The starting design is a nanobody that sits against a helix and a neighbouring loop of Campylobacter pseudaminic acid cytidylyltransferase, using all three of its CDR loops.

Target sequence: MRSICVIPARGGSKRIPHKNIVDFFGKPLISYAIQTAKKAEIFDEIIVSTDDEDIANISIKYGANVPNLRPKELSDDFTSSDEVEDFVVKEFIKQGQYFDISCQLYATAVLLKPQFLKLGYKALLNDKNLQYSLGVCEFPSTIFRSFELIDDKCKMFYPNHYLTRSQDLPKAYFDAGQFCFRRLNIPREINVFDKCTKAIILPRELVCDIDTMQDLEFAKKLYAISIKDKND

Starting nanobody: QVQLVESGGGVVQPGRSLRLSCAASGFPFKFADMGWYRQAPGKQRELVASIEFIDGKTNYADSVKGRFTISRDNSKNTMYLQMNSLKPEDTAVYYCAKDLSLGGKKPYYWGQGTQVTVSS

In silico complex, binder last:
Amino acid sequence: MRSICVIPARGGSKRIPHKNIVDFFGKPLISYAIQTAKKAEIFDEIIVSTDDEDIANISIKYGANVPNLRPKELSDDFTSSDEVEDFVVKEFIKQGQYFDISCQLYATAVLLKPQFLKLGYKALLNDKNLQYSLGVCEFPSTIFRSFELIDDKCKMFYPNHYLTRSQDLPKAYFDAGQFCFRRLNIPREINVFDKCTKAIILPRELVCDIDTMQDLEFAKKLYAISIKDKND
Amino acid sequence: QVQLVESGGGVVQPGRSLRLSCAASGFPFKFADMGWYRQAPGKQRELVASIEFIDGKTNYADSVKGRFTISRDNSKNTMYLQMNSLKPEDTAVYYCAKDLSLGGKKPYYWGQGTQVTVSS
């Protein structure tokens, strides 16, 4: 069983300049994802896919492979992570190298621990009918008592649940934006949020999807707490 | 955009010292491998010294070992070359360079250079 980790990391970012290599506690942001992937000891290849020379150089220094810079036509705002993964896998196939499992790992996964990558990998090894395993996080409160605001006035999405206690409603989960494992060499299921996917539930304090400066500052606070808690 | 600006060159007598500076901008200097190259008249440009970002590891050409010291100040985005015990064969244009360690490739980015002349 051969596995590949693909970390998409384009150089262009509007809200945080050079987001993937911004300083995070003395190291470039992407280094944390690379090191977590290495520490999991489940990948035959760890690839950073980037169009940016600085990201490539840094990624190599932290132990990822960057065989080629990503073409510009696969580096714009509309290129999906699936398209990037497919490109990387196809480039390896051209060189006679084949994989059974891939993992898309977010370059911003600074809080992720190796054990969750191991759980995601094992899920596909233990059940041949699964096509995906996905890092997910529980919503902090019920979505069934949620509401939108119209002119600063509330409108429930599900008014019939106004009197339903939160503990009597099903828990809801979201894609944590950390990783997704996929079984290769079978037709891709389009809907990942379905029975073809096993959820790997992540602790909320280990999840941060970094897109804005506010997200980055929040991730720094969570990281600082996590290293303090490891002192035993 | 990458900018590398060298300073500190000049004319000195053999045995004296010079300190070169390279002011860098337009890239994450803290996370870049940096180096100094030189080109003497009629010769090809050659690596003099390099410094890696990850652990501060340095490398020197044999001709300058023990006499030259590369250093960096990440708070000022500045790299330095302390050149002691200068010899006439050190006469060259000295260039600041970025991206030295990517598979042994030549750097893509150079400064304009600063002249160092060692003569009596």

CDR1 spans the target's loop and helix, CDR2 lies over the target's Lys61 and Tyr62, and CDR3 meets the acidic end of the helix at Glu53 and Asp54. Residues are numbered sequentially along each chain, not by an antibody scheme. Every structure and outcome here is an in silico prediction, and none is a measurement. Each round compares one mutation with the parent sequence, the best design so far.

## Round 1: Leucine at 53

What does leucine do in place of the nanobody's Phe53, a CDR2 residue resting on the target's Ile58, Lys61 and Tyr62? Predicted affinity decreases sharply. No reliable pose emerges, perhaps because leucine cannot cover the surface that the flat ring does.

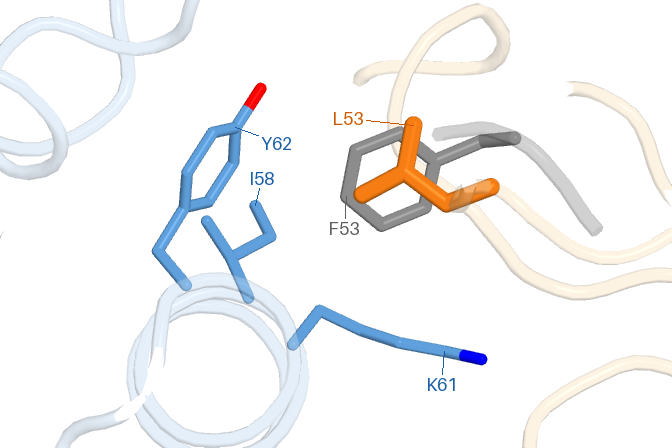
Leucine (orange) in place of Phe53 (gray), overlaid on the parent pose, with target residues Ile58, Lys61 and Tyr62 in blue. In every panel, a dashed line is a polar contact in that particular model; some don't hold up in repeat predictions, and the text doesn't count them.

## Round 2: Tyrosine at 53

What about tyrosine in place of Phe53, against the same three target residues? It also underperforms badly in silico, and its placement is uncertain. The site may lack room or a polar partner for the added hydroxyl.

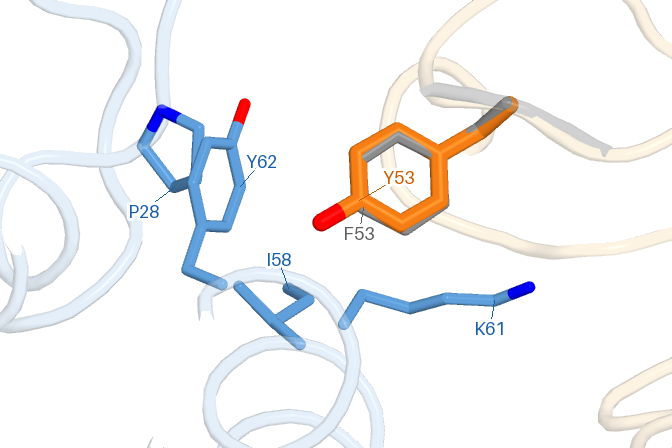
Tyrosine in place of Phe53, overlaid on the parent pose near the target's Pro28, Ile58, Lys61 and Tyr62.

## Round 3: Arginine at 31

In CDR1, Phe31 nestles among the target's Asp23, Lys27, Pro28 and Ile58. How does arginine fare in its place? The mutation is predicted to be very harmful, leaving no trustworthy pose. A flexible, charged side chain probably suits this largely nonpolar packing poorly.

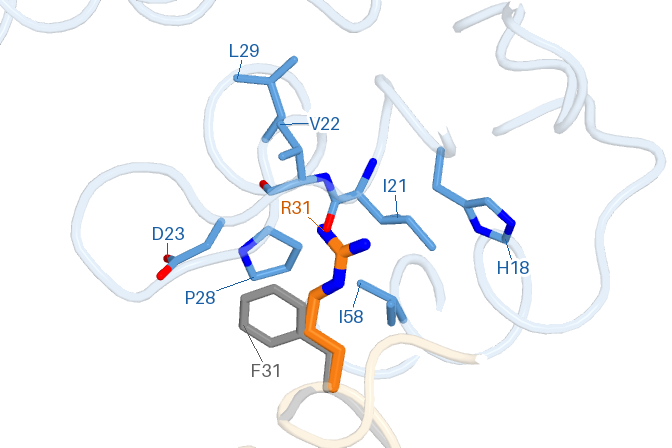
Arginine in place of Phe31, overlaid on the parent pose, with target residues including Asp23, Pro28 and Ile58.

## Round 4: Glutamate at 33

Asp33 of CDR1 forms a salt bridge with the target's Lys61. What happens with glutamate in its place? Predicted affinity decreases steeply, and the complex cannot be modelled with confidence. Since the charge is unchanged, the extra length is the likely problem.

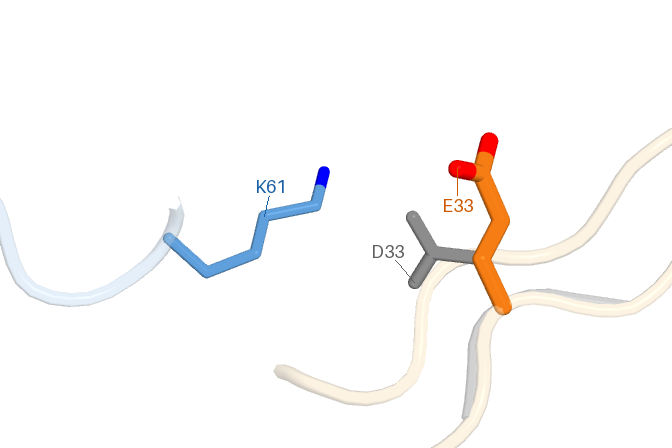
Glutamate in place of Asp33, overlaid on the parent pose beside the target's Lys61.

## Round 5: Glycine at 98

What follows from glycine in place of Lys98, the CDR3 residue paired with the target's Asp54? The variant underperforms by a wide margin in silico and finds no convincing pose. Glycine cannot form the salt bridge, and it may also loosen the loop.

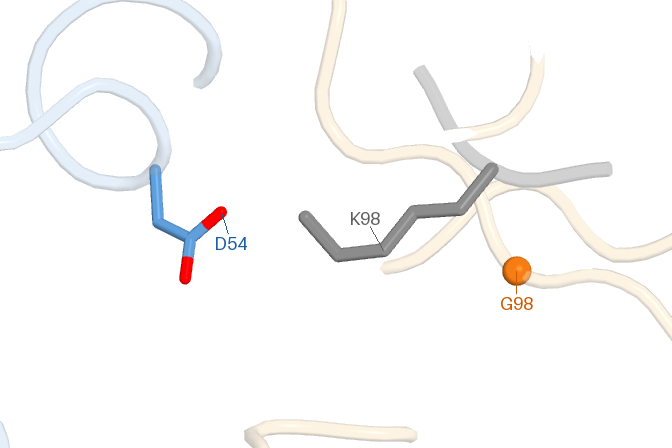
Glycine in place of Lys98, with the target's Asp54.

## Round 6: Tyrosine at 28

The nanobody's Pro28, in CDR1, leans on the target's Asp54. How does tyrosine do in its place? It is predicted to be strongly harmful. With no dependable pose to inspect, one guess is that the large ring is hard to accommodate.

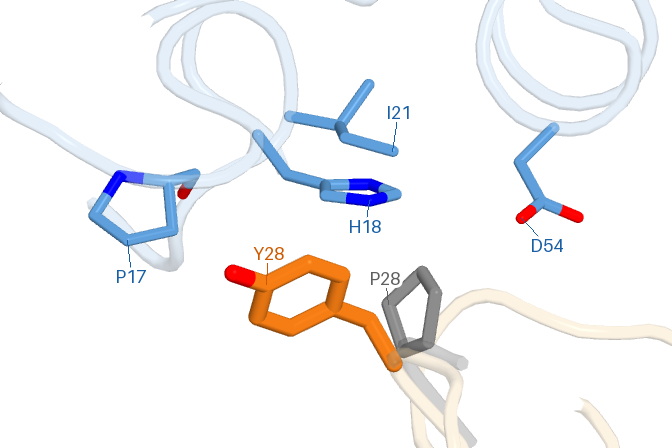
Tyrosine in place of Pro28, overlaid on the parent pose near the target's Pro17, His18, Ile21 and Asp54.

## Round 7: Tyrosine at 99

Asp99 of CDR3 hydrogen-bonds to the target's Asn57 while lying near the like charges of its Glu53 and Asp54. What does tyrosine do in its place? Predicted affinity decreases greatly, and the pose becomes uncertain. Any relief from charge repulsion seems to be outweighed, possibly by the ring's bulk.

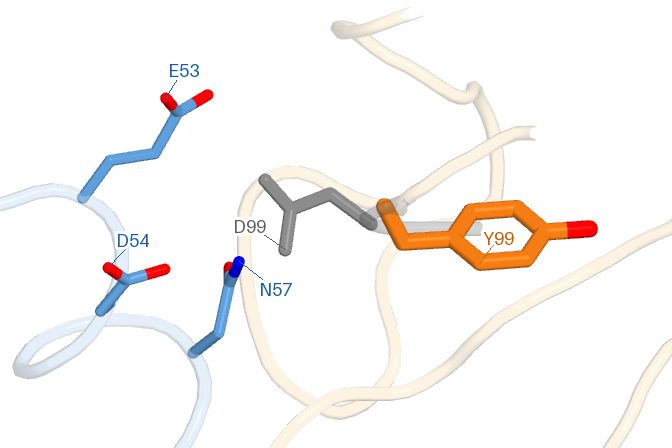
Tyrosine in place of Asp99, overlaid on the parent pose near the target's Glu53, Asp54 and Asn57.

## Round 8: Phenylalanine at 28

And phenylalanine in place of the nanobody's Pro28, next to the target's Asp54? Like tyrosine, it underperforms severely in silico, without a reliable pose. That suggests the trouble lies with the aromatic ring rather than tyrosine's hydroxyl. The starting design is still the parent sequence.

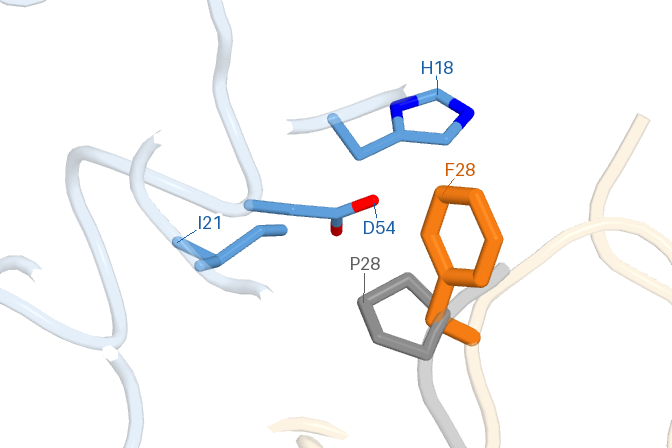
Phenylalanine in place of Pro28, with the target's His18, Ile21 and Asp54.

## Round 9: Aspartate at 52

Glu52 of CDR2 also forms a salt bridge with the target's Lys61. What happens with aspartate in its place? Predicted affinity increases, and this variant becomes the parent sequence.

The salt bridge remains. The nanobody's Leu102 now reaches Lys61 too, while its Phe53 loses contact with the target's Ile58. The shorter acid may let the loops settle more closely around the lysine.

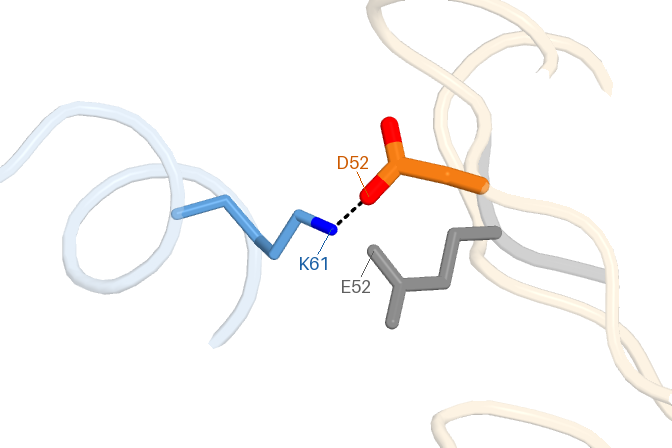
Aspartate in place of Glu52, with the target's Lys61.

## Round 10: Lysine at 107

What about lysine in place of Pro107, a CDR3 residue with no consistent target contact? The variant outperforms the parent sequence by far in silico and is carried forward.

Lys107 forms a salt bridge with the target's Glu53. The nanobody's Leu100 gains contact with Glu53 and Asn57, and its Pro28 with the target's Ile21. Its Asp99 is no longer close to the target's Asp54 and gives up the hydrogen bond to Asn57, while its Leu102 leaves Lys61. The new charge pair probably helps, and removing proline may let CDR3 rearrange.

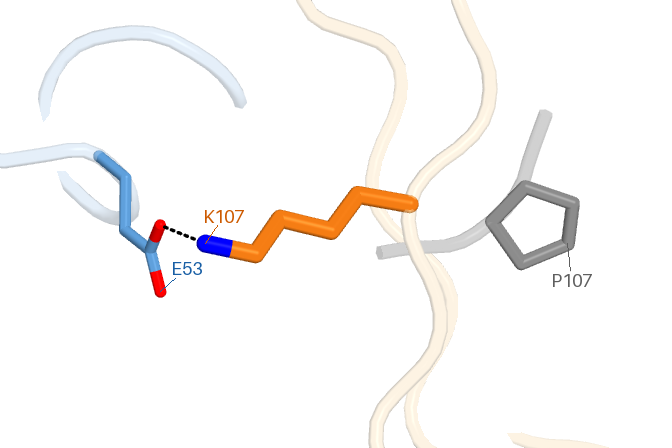
Lysine in place of Pro107, with the target's Glu53.

## Round 11: Lysine at 58

Thr58 of CDR2 makes no lasting contact with the target. What does lysine do in its place? The mutation is predicted to be harmless but brings no clear gain, so it is not kept. Lysine finds no steady partner either, which likely explains the result.

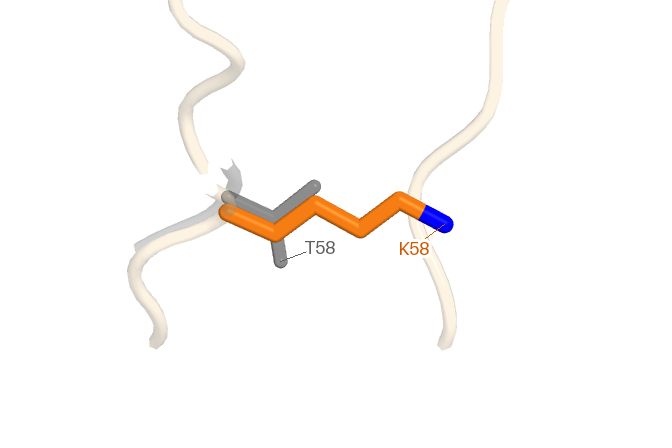
Lysine in place of Thr58, with no target residue near enough to draw.

## Round 12: Glutamine at 52

How does glutamine fare in place of the nanobody's Asp52, which pairs with the target's Lys61? Predicted affinity decreases sharply. Glutamine only grazes the lysine, the pose shifts, and the nanobody's Leu102 and Tyr109 lose their packing against the target's Ala56 and Glu53, respectively. Both acids make the salt bridge, so negative charge appears to be what matters most here.

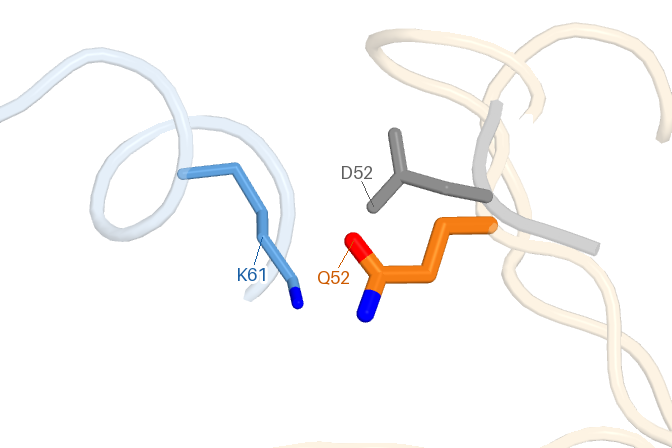
Glutamine in place of Asp52, with the target's Lys61.

## Round 13: Arginine at 28

The nanobody's Pro28 now touches the target's Ile21 and Asp54. What happens with arginine in its place? Predicted affinity is about the same, and proline stays.

Arginine hydrogen-bonds to the backbone of the target's Pro17 and lies against Ile21 and Val22, while the nanobody's Lys30 gains contact with the target's Gly26. These contacts may simply offset the one lost with Asp54. A flexible side chain might fit where rigid aromatic rings do not, although those were tested in an earlier parent sequence.

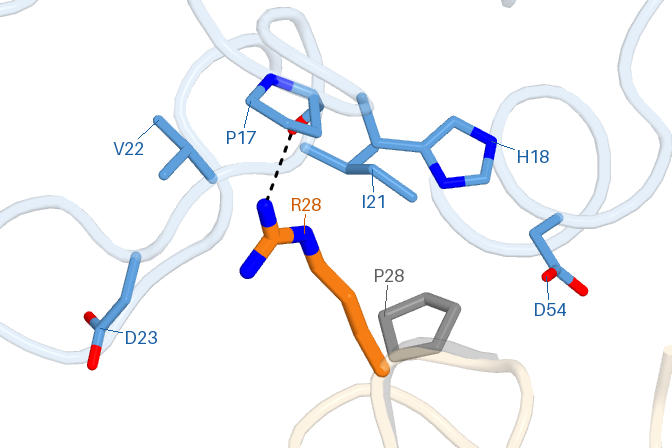
Arginine in place of Pro28, with target residues including Pro17, Ile21, Val22 and Asp54.

## Round 14: Asparagine at 107

What does asparagine do in place of the nanobody's Lys107, the partner of the target's Glu53? It underperforms in silico. Asparagine holds no stable contact, and the nanobody's Pro28 parts from the target's Ile21. This suggests that lysine contributes something of its own, beyond replacing proline.

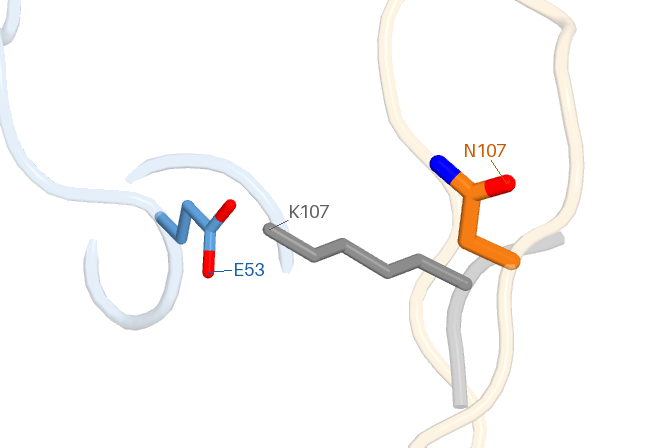
Asparagine in place of Lys107, with the target's Glu53.

## Round 15: Isoleucine at 99

The nanobody's Asp99 now only brushes the target's Asn57. What about isoleucine in its place? The mutation is predicted to be helpful and joins the parent sequence.

Isoleucine touches Asn57 just as lightly, so the contacts do not explain the gain. It may remove a negative charge near an acidic surface without the bulk of tyrosine, though tyrosine was tested before the CDR3 contacts changed.

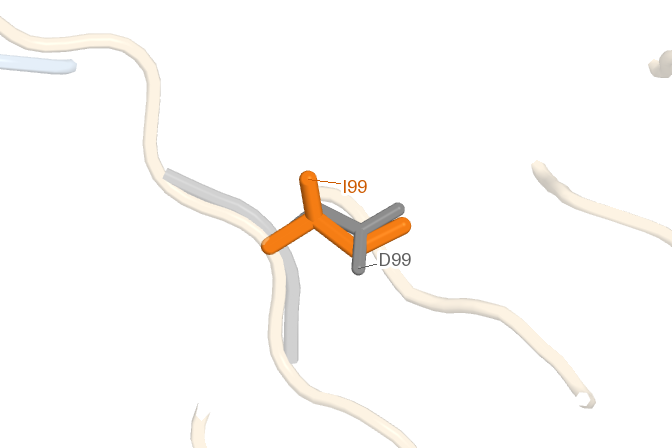
Isoleucine in place of Asp99, with no target residue near enough to draw.

## Round 16: Phenylalanine at 100

Leu100 of CDR3 rests against the target's Glu53 and Asn57. How does phenylalanine do in its place? Predicted affinity decreases, so leucine stays.

The ring keeps both contacts, but the nanobody's Leu102 moves from the target's Ala56 and Asn57 to Val66 and Leu69, and its Tyr109 stops packing against Glu53. The larger side chain seems to displace its neighbours.

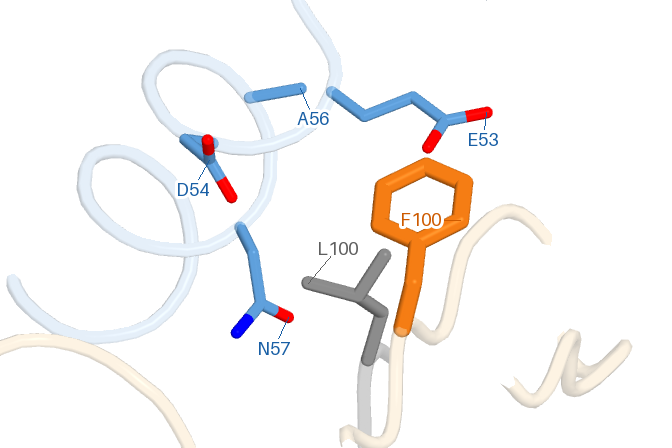
Phenylalanine in place of Leu100, with the target's Glu53, Asp54, Ala56 and Asn57.

## What this target wants

The best design of the series has aspartate in place of Glu52, isoleucine in place of Asp99 and lysine in place of Pro107. It far outperforms the start in silico, and its interface is modelled with confidence.

Final nanobody: QVQLVESGGGVVQPGRSLRLSCAASGFPFKFADMGWYRQAPGKQRELVASIDFIDGKTNYADSVKGRFTISRDNSKNTMYLQMNSLKPEDTAVYYCAKILSLGGKKKYYWGQGTQVTVSS

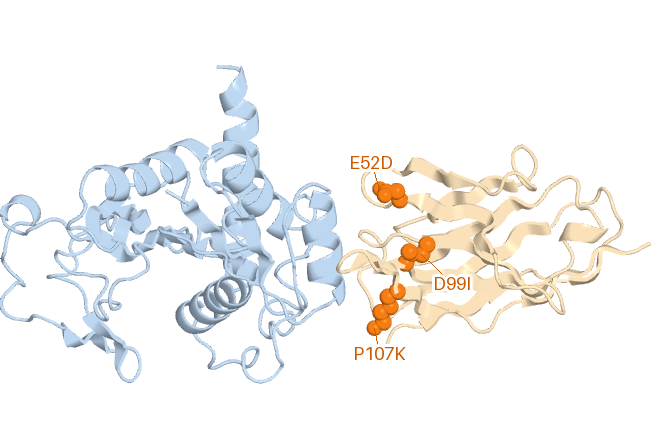
The final complex, with the target pale blue, the nanobody pale orange and the side chains of Asp52, Ile99 and Lys107 as orange spheres.

The predictions favor a binder that complements the charges along the target helix. The target's Lys61 is best met by short acids at nanobody positions 33 and 52, and its Glu53 and Asp54 by lysines at 107 and 98. On the adjacent loop, the target's Asp23 pairs with the nanobody's Lys30, which was not varied.

Nonpolar packing carries much of the rest. The nanobody's Phe31 sits between the target's loop and Ile58, and its Phe53 and Ile54 cover Lys61 and Tyr62. Its Leu100, Leu102 and Tyr109 line the helix around Glu53, Ala56 and Asn57. Among the residues tried, the predictions prefer phenylalanine at 31 and 53, isoleucine at 99 and leucine at 100.

They disfavor aromatic rings at nanobody positions 28, 99 and 100, longer acids facing Lys61, and neutral replacements for the salt bridges at 52, 98 and 107. Even conservative changes deserve care, since one extra hydroxyl at 53 or one extra methylene at 33 is enough for a large predicted loss.